# Mutating a minibinder against a GrpB family protein

The target is a GrpB family protein from Actinomycetota.

Target sequence: MGDISQTEPSEPVELIGGVEKRVIKVVPPDPAWSAKFAVERETIATALGVKAVRVDHIGSTSVPGLAAKPIIDIALSVGDVDREEDYLTDLITAGYQLRVREPGHRMVRTPDLGVHVHVCTAGSDWERRQLLFRDGLRYDESDRATYNSLKTQLAQRDWPDMNAYAAAKSPLITEITARAEKWAARSGWTV

Starting binder sequence: MPESFTEDEKEAFELFLDHFGFEDTDKSVEDLRFMVANVPENAIPGDDMPVDLFYLLKRIKRR

Backbone model:
Amino acid sequence: MGDISQTEPSEPVELIGGVEKRVIKVVPPDPAWSAKFAVERETIATALGVKAVRVDHIGSTSVPGLAAKPIIDIALSVGDVDREEDYLTDLITAGYQLRVREPGHRMVRTPDLGVHVHVCTAGSDWERRQLLFRDGLRYDESDRATYNSLKTQLAQRDWPDMNAYAAAKSPLITEITARAEKWAARSGWTV
Amino acid sequence: MPESFTEDEKEAFELFLDHFGFEDTDKSVEDLRFMVANVPENAIPGDDMPVDLFYLLKRIKRR
Repeated sequence: MGDISQTEPSEPVELIGGVEKRVIKVVPPDPAWSAKFAVERETIATALGVKAVRVDHIGSTSVPGLAAKPIIDIALSVGDVDREEDYLTDLITAGYQLRVREPGHRMVRTPDLGVHVHVCTAGSDWERRQLLFRDGLRYDESDRATYNSLKTQLAQRDWPDMNAYAAAKSPLITEITARAEKWAARSGWTV
Repeated sequence: MPESFTEDEKEAFELFLDHFGFEDTDKSVEDLRFMVANVPENAIPGDDMPVDLFYLLKRIKRR
């Protein structure tokens, strides 16, 4: 787990530009999402060169067959996320806009709001959690199907209230994560 | 919406109502407080809710 036990005073999460009201619906899986990620990966790689340690498609759009909001989530791993000077100006010049700043994480996005680039430190727990969850869902068809069903129910507002939804989702995510960890241990999976 | 909500809570509440299609009721206020208490630290940011809502919930929880 990331910096949950840090003793340093926490900086607040900063939403650059304030809160935005925008409703984005979950849609059926779209095979074009991987190609859209590949275009963004090339843009990022061109902008940062060797400072982009790795660029990964993450989130629900990175799992084939999974319904998702049509927003491409990307993990950009850099040497030290809190050293903004190593990457931020280059990303802005490439057309991305800073949206979220917090200790250990930044999020930039495209002006059309269809791409979120999450900047993290290479080797961090944050990086590992996103990639393991993605790869676990890519591997385990049963977990993928169950998770897809939950997302579809939310999109159709089939829940009697938010407590019922949260009570179903949190244990499922915990179980999927635990199975992914066991799979990683027995398969030799690493970041 | 309670007069006692901080600015972060007001913004989170508005996003919450819009995202889930709920009305401004006492039940919706209770649901928001439940989500703050249970915001998933391991979730992919923005995957299941607006990214702004996710980070507001985290900020409210951390105080």

All structures and binding effects described here are computed rather than measured.

## F20M

Our model estimates that F20M leaves binding about the same. In the binder's first helix, F20 rests against target L154 and M162, while methionine reaches only M162. A flexible hydrophobic side chain seems an adequate substitute, but the starting design remains the running best.

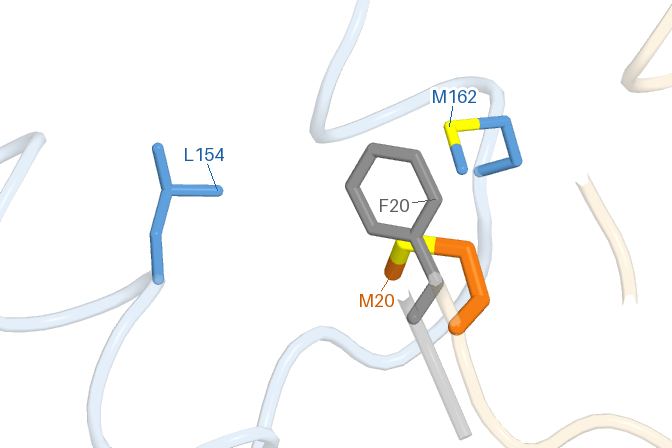
F20M beside target L154 and M162, with the old side chain gray, the new one orange and target residues blue. In every panel, a dashed line is a polar contact in that particular model; the text goes by what most predictions agree on, which may be fewer bonds.

## D31M

My read on the prediction for D31M: probably no real difference in affinity. In helix 2, binder D31 touches target M162, and methionine extends to W159 and N163 as well. Contacts lost elsewhere, including binder F16 with target M162, may offset that reach. D31 stays.

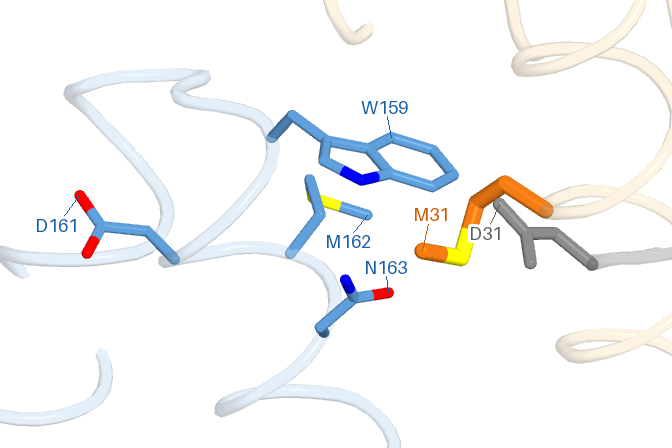
D31M with target W159, D161, M162 and N163.

## M35L

Carrying M35L, the binder is predicted to attach more firmly. This helix 2 position goes from lying against target M162 to merely grazing it, which does not explain the gain. The benefit may be indirect: binder I44 now meets target I58, and the backbone of binder D48 hydrogen-bonds to target Y165. This mutant becomes the running best.

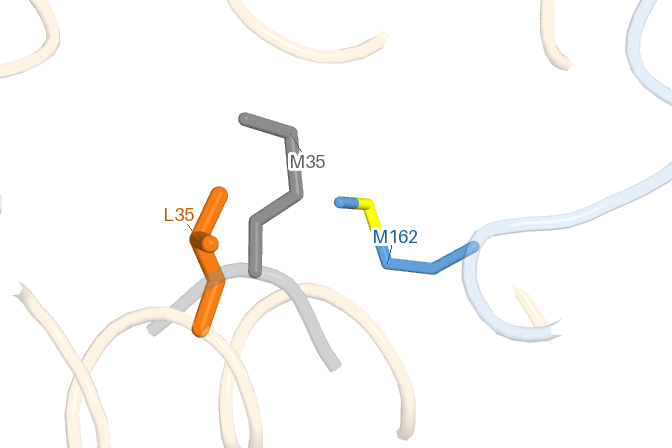
M35L next to target M162.

## F16I, A43W and R62K

Our model estimates that F16I, A43W and R62K together diminish binding. Binder position 16 loses target M162, and position 62, in helix 3, loses its salt bridge to target E102 despite keeping its charge. The loop tryptophan only brushes target Q130, and the binder shifts. No single mutation can take the blame, and none is kept.

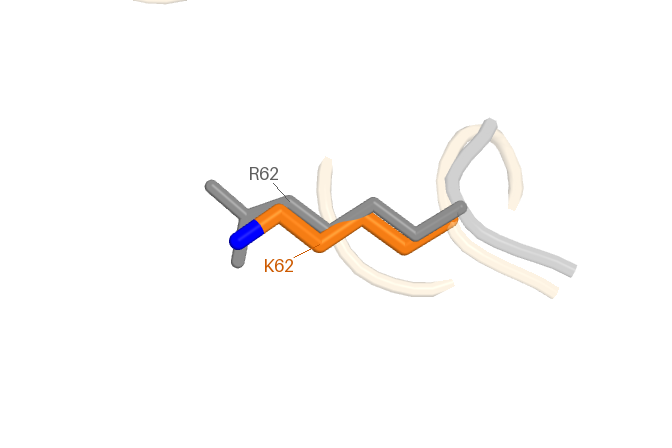
R62K, with the old binder laid onto the new pose and no target residue near enough to draw.

## H19Q, F20V and Y55Q

For H19Q, F20V and Y55Q, I read the prediction as a probable large loss in affinity. Binder H19 has little contact to lose, but F20 lies against target M162 and Y165, and Y55 meets target V13 and V100 and hydrogen-bonds to H105. Removing both large aromatic rings could be costly, though the mutant cannot be placed reliably enough to check. It is dropped.

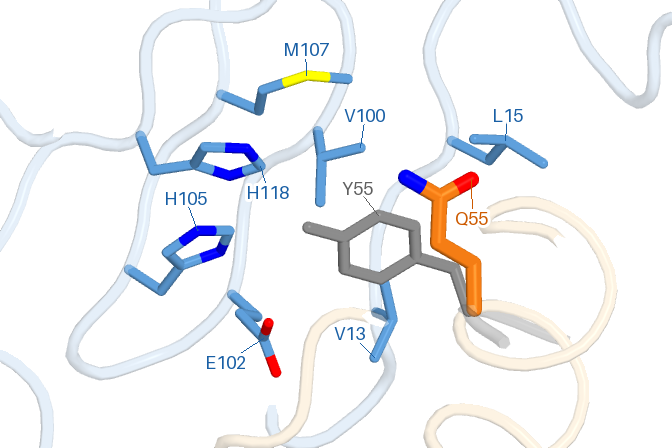
Y55Q laid onto the earlier pose, near target V13, V100, E102 and H105.

## I44V, D48E and R59H

With I44V, D48E and R59H, the binder is expected to hold less firmly. In the binder's long loop, the shorter valine loses target I58, while glutamate keeps the salt bridge to target K169 and adds a hydrogen bond to Y147. In helix 3, histidine gives up arginine's hold on target P12 and V13. The losses apparently outweigh the gains, and the running best stands.

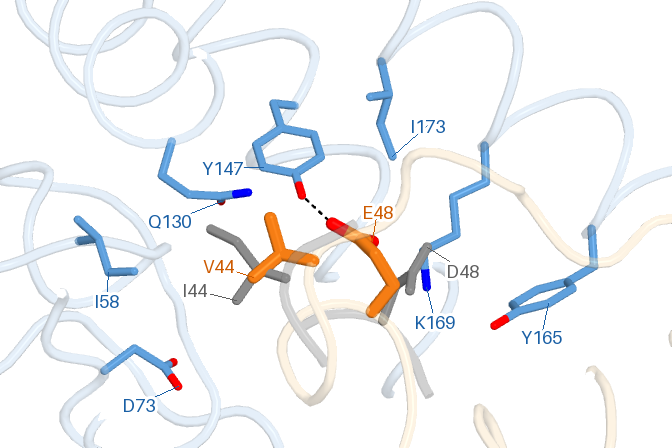
D48E and I44V among target I58, Q130, Y147, Y165 and K169.

## F20Y

Our model estimates that F20Y weakens binding. The ring still touches target M162 but loses Y165, and binder D48 also loses its backbone hydrogen bond to that tyrosine. Since methionine was tolerated earlier, the difficulty may be a polar hydroxyl in a hydrophobic spot. F20 is retained.

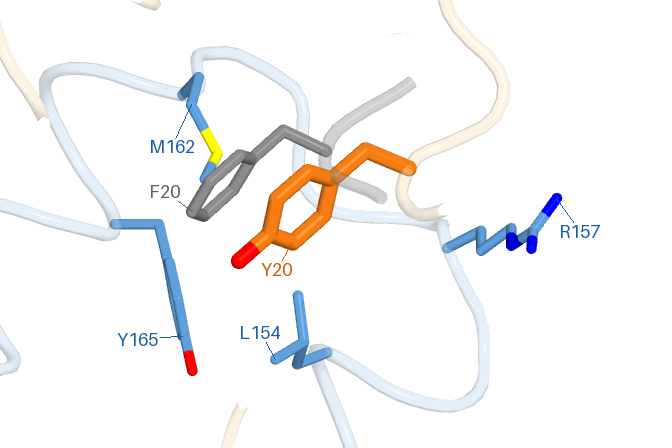
F20Y with target L154, R157, M162 and Y165.

## I44M, D47F and R62N

My read on the modelled effect of I44M, D47F and R62N: probably a gain in affinity. Binder position 44 trades target I58 and Q130 for R129. Position 47 gives up a hydrogen bond to target S60 and a salt bridge to K151 without finding a lasting partner, and position 62 loses its bridge to target E102. These contacts do not explain the improvement. All three mutations enter the running best.

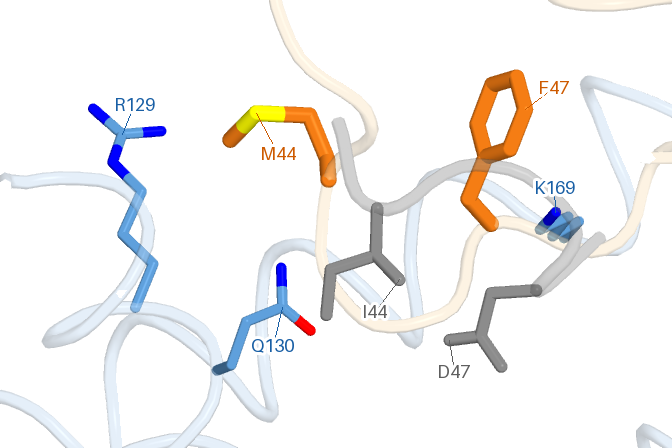
I44M and D47F near target R129, Q130 and K169, with the old binder laid onto the new pose.

## F22L, D31M and G46F

Carrying F22L, D31M and G46F, the binder is predicted to attach far less firmly. Binder loop position 22 lets go of the target stretch from W159 to M162, and methionine cannot make D31's hydrogen bond to the target M162 backbone. The new F46 reaches target G59, Q130, F133 and R134, but the binder shifts, perhaps to accommodate a ring where there was only glycine. The set is discarded.

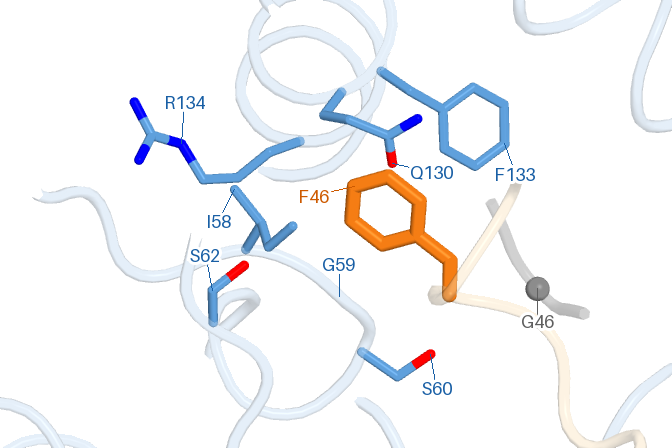
G46F near target G59, Q130, F133 and R134, with the old binder laid onto the new pose.

## N62R

Our model estimates that N62R boosts binding. Asparagine only skims target V13, whereas the restored arginine lies along target P12 and V13, hydrogen-bonds to the P12 backbone and pairs with E102. Its length and positive charge plausibly both help. A favorable set of mutations can thus hide an unfavorable member. The running best now carries M35L, I44M and D47F.

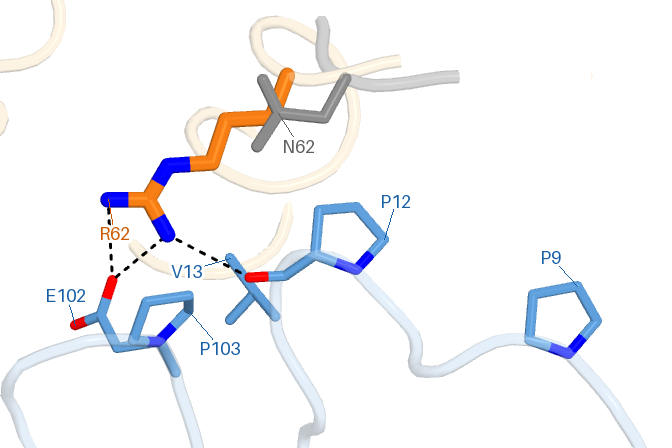
N62R with target P9, P12, V13, E102 and P103.

## L15K, D31F and M49R

For L15K, D31F and M49R, the prediction suggests a large loss in affinity. In the running best, binder L15 touches target V19 and K21, D31 bonds to the target M162 backbone, and the M49 backbone bonds to target K69. New positive charges near those lysines could be repelled, and a phenylalanine side chain cannot replace aspartate's hydrogen bond. With no dependable pose, these remain guesses, and the mutant is set aside.

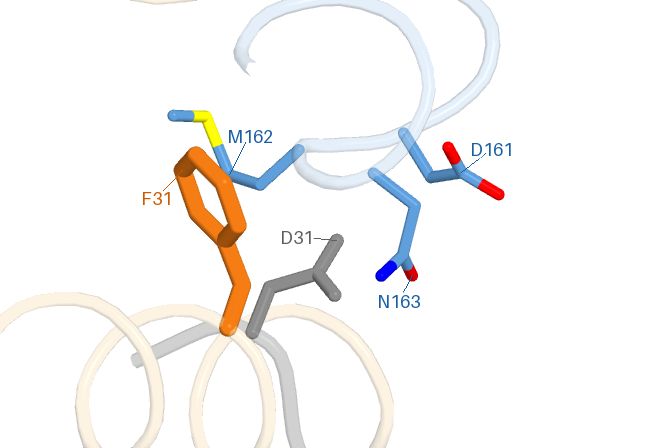
D31F laid onto the earlier pose, beside target D161, M162 and N163.

## D52G

With D52G, the binder is expected to hold much less firmly. In helix 3, D52 touches target L15 and V19, forms a salt bridge with R99 and hydrogen-bonds to the E20 backbone, despite that residue's like charge. Glycine offers no side chain and may also loosen the helix. The mutant's placement is uncertain, and D52 stays.

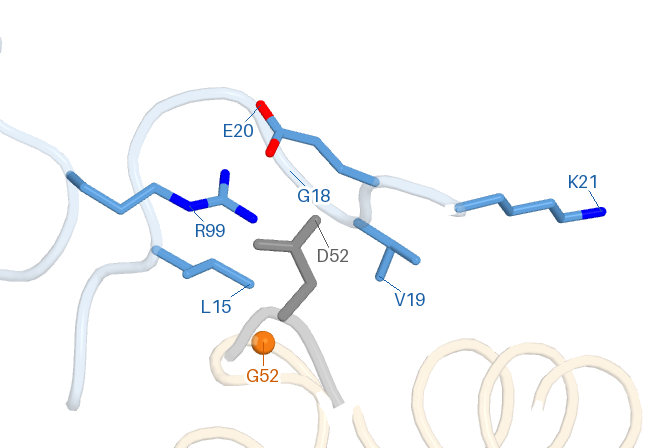
D52G among target L15, V19, E20 and R99.

## L15W

Our model estimates that L15W sharply diminishes binding. In helix 1, the binder's leucine fits against target V19 and K21. Tryptophan keeps V19 and adds a hydrogen bond to the target E20 backbone, but loses K21 as the binder moves. The ring is probably too bulky, so leucine is kept.

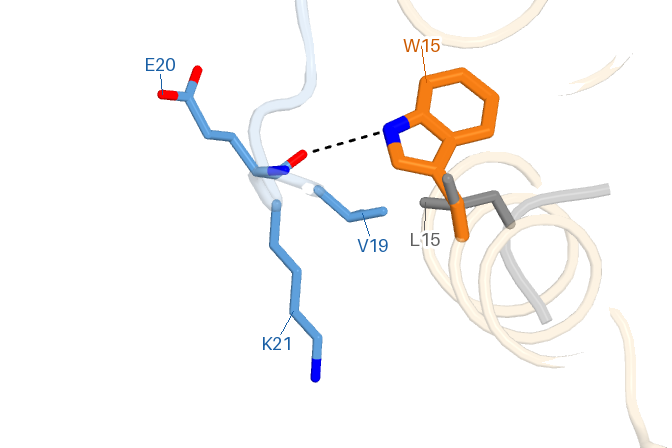
L15W beside target V19, E20 and K21.

## M44I

My read on the prediction for M44I: probably a large loss in affinity. In the current running best, binder M44 nestles against target I58, D73 and H118. Isoleucine finds no stable contact, and the backbone of binder F47 loses its bond to target K69. This reversal isolates methionine's value in the present loop, perhaps because an unbranched chain reaches further. M44 stays.

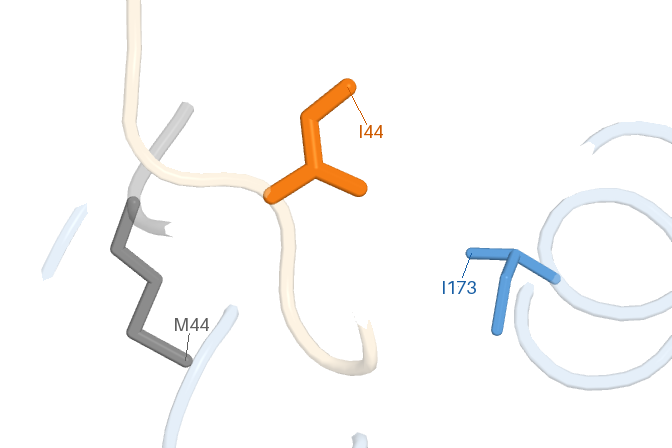
M44I near target I173, with the old binder laid onto the new pose.

## Y55H

Carrying Y55H, the binder is predicted to attach far more weakly. Tyrosine covers target V13, V100 and H105, while the histidine mutant yields no trustworthy pose. A smaller, more polar ring probably suits this patch poorly, consistent with the earlier set containing Y55Q. Y55 is retained.

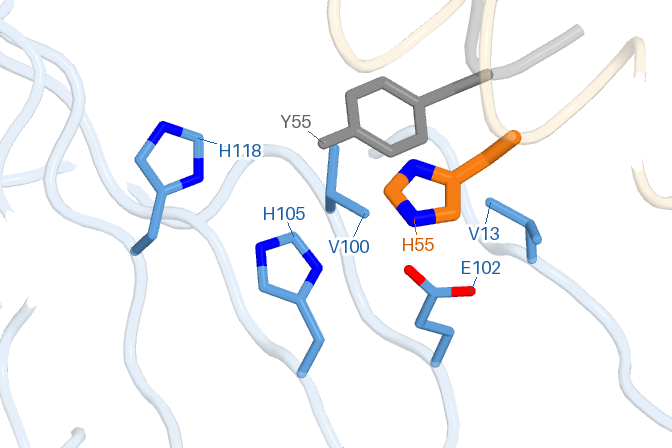
Y55H with target V13, V100, E102, H105 and H118.

## L35A, D48F and L56F

Our model estimates that L35A, D48F and L56F greatly reduce binding. Binder A35 hardly reaches target M162. F48 finds target L154 and I173 but forfeits the salt bridge to K169, while position 56 still touches target V19. Lost charge pairing and thinner packing are both plausible causes, and none of these mutations is kept.

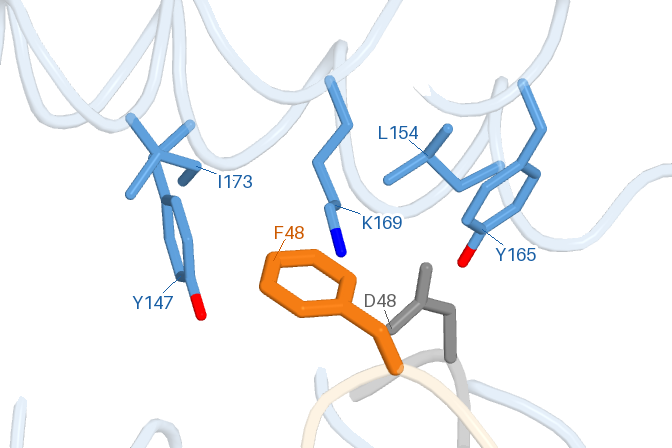
D48F among target Y147, L154, Y165, K169 and I173.

## K58R

I read the computed result for K58R as a probable large drop in affinity. Both side chains bridge from helix 3 to target E102, so the local contact does not explain it. Farther away, the binder's long loop loses contacts with target K69, R129 and Q130, which may contribute. K58 stays.

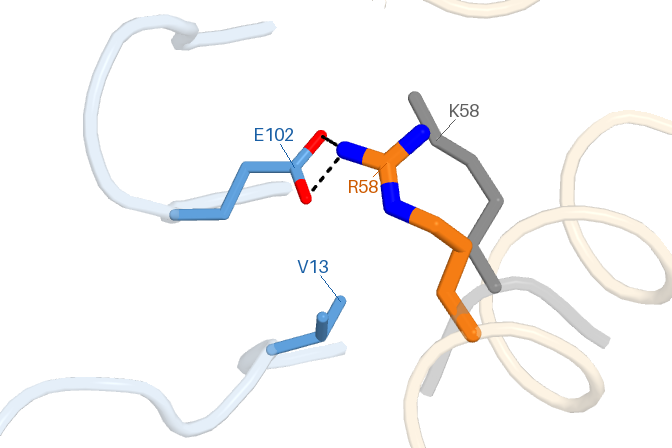
K58R beside target V13 and E102.

## The final design

The overall best carries M35L, I44M and D47F. It has a confidently modelled interface and is predicted to bind far better than the start.

Final binder sequence: MPESFTEDEKEAFELFLDHFGFEDTDKSVEDLRFLVANVPENAMPGFDMPVDLFYLLKRIKRR

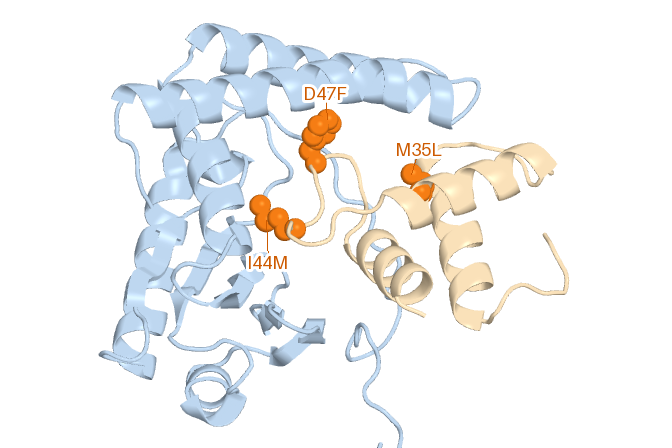
The final complex, with the target pale blue, the binder pale orange and the side chains changed by M35L, I44M and D47F as orange spheres.

## What this target wants from a binder

Around target M162, the predictions favor a hydrophobic cluster of binder F16, F20, F22 and L35, with D31 bonding to the target backbone. In the long loop, they favor methionine at 44 and retain an aspartate at 48 facing target K169. Binder F47 ends up against target Y147, K151 and L154, although its own contribution is not isolated.

Along helix 3, the predictions favor binder D52 opposite target R99, a large aromatic ring at 55 against target V13, V100 and H105, and K58 and R62 beside target E102. Binder R59 adds a hydrogen bond to the target V13 backbone. In helix 1, a modest hydrophobic side chain at 15 suits target V19 and K21.

In the binder, the predictions argue against tryptophan at 15, tyrosine at 20, a return to isoleucine at 44, glycine at 52 and smaller polar residues at 55 or 62. Even a swap that preserves charge, such as K58R, can carry a large predicted cost.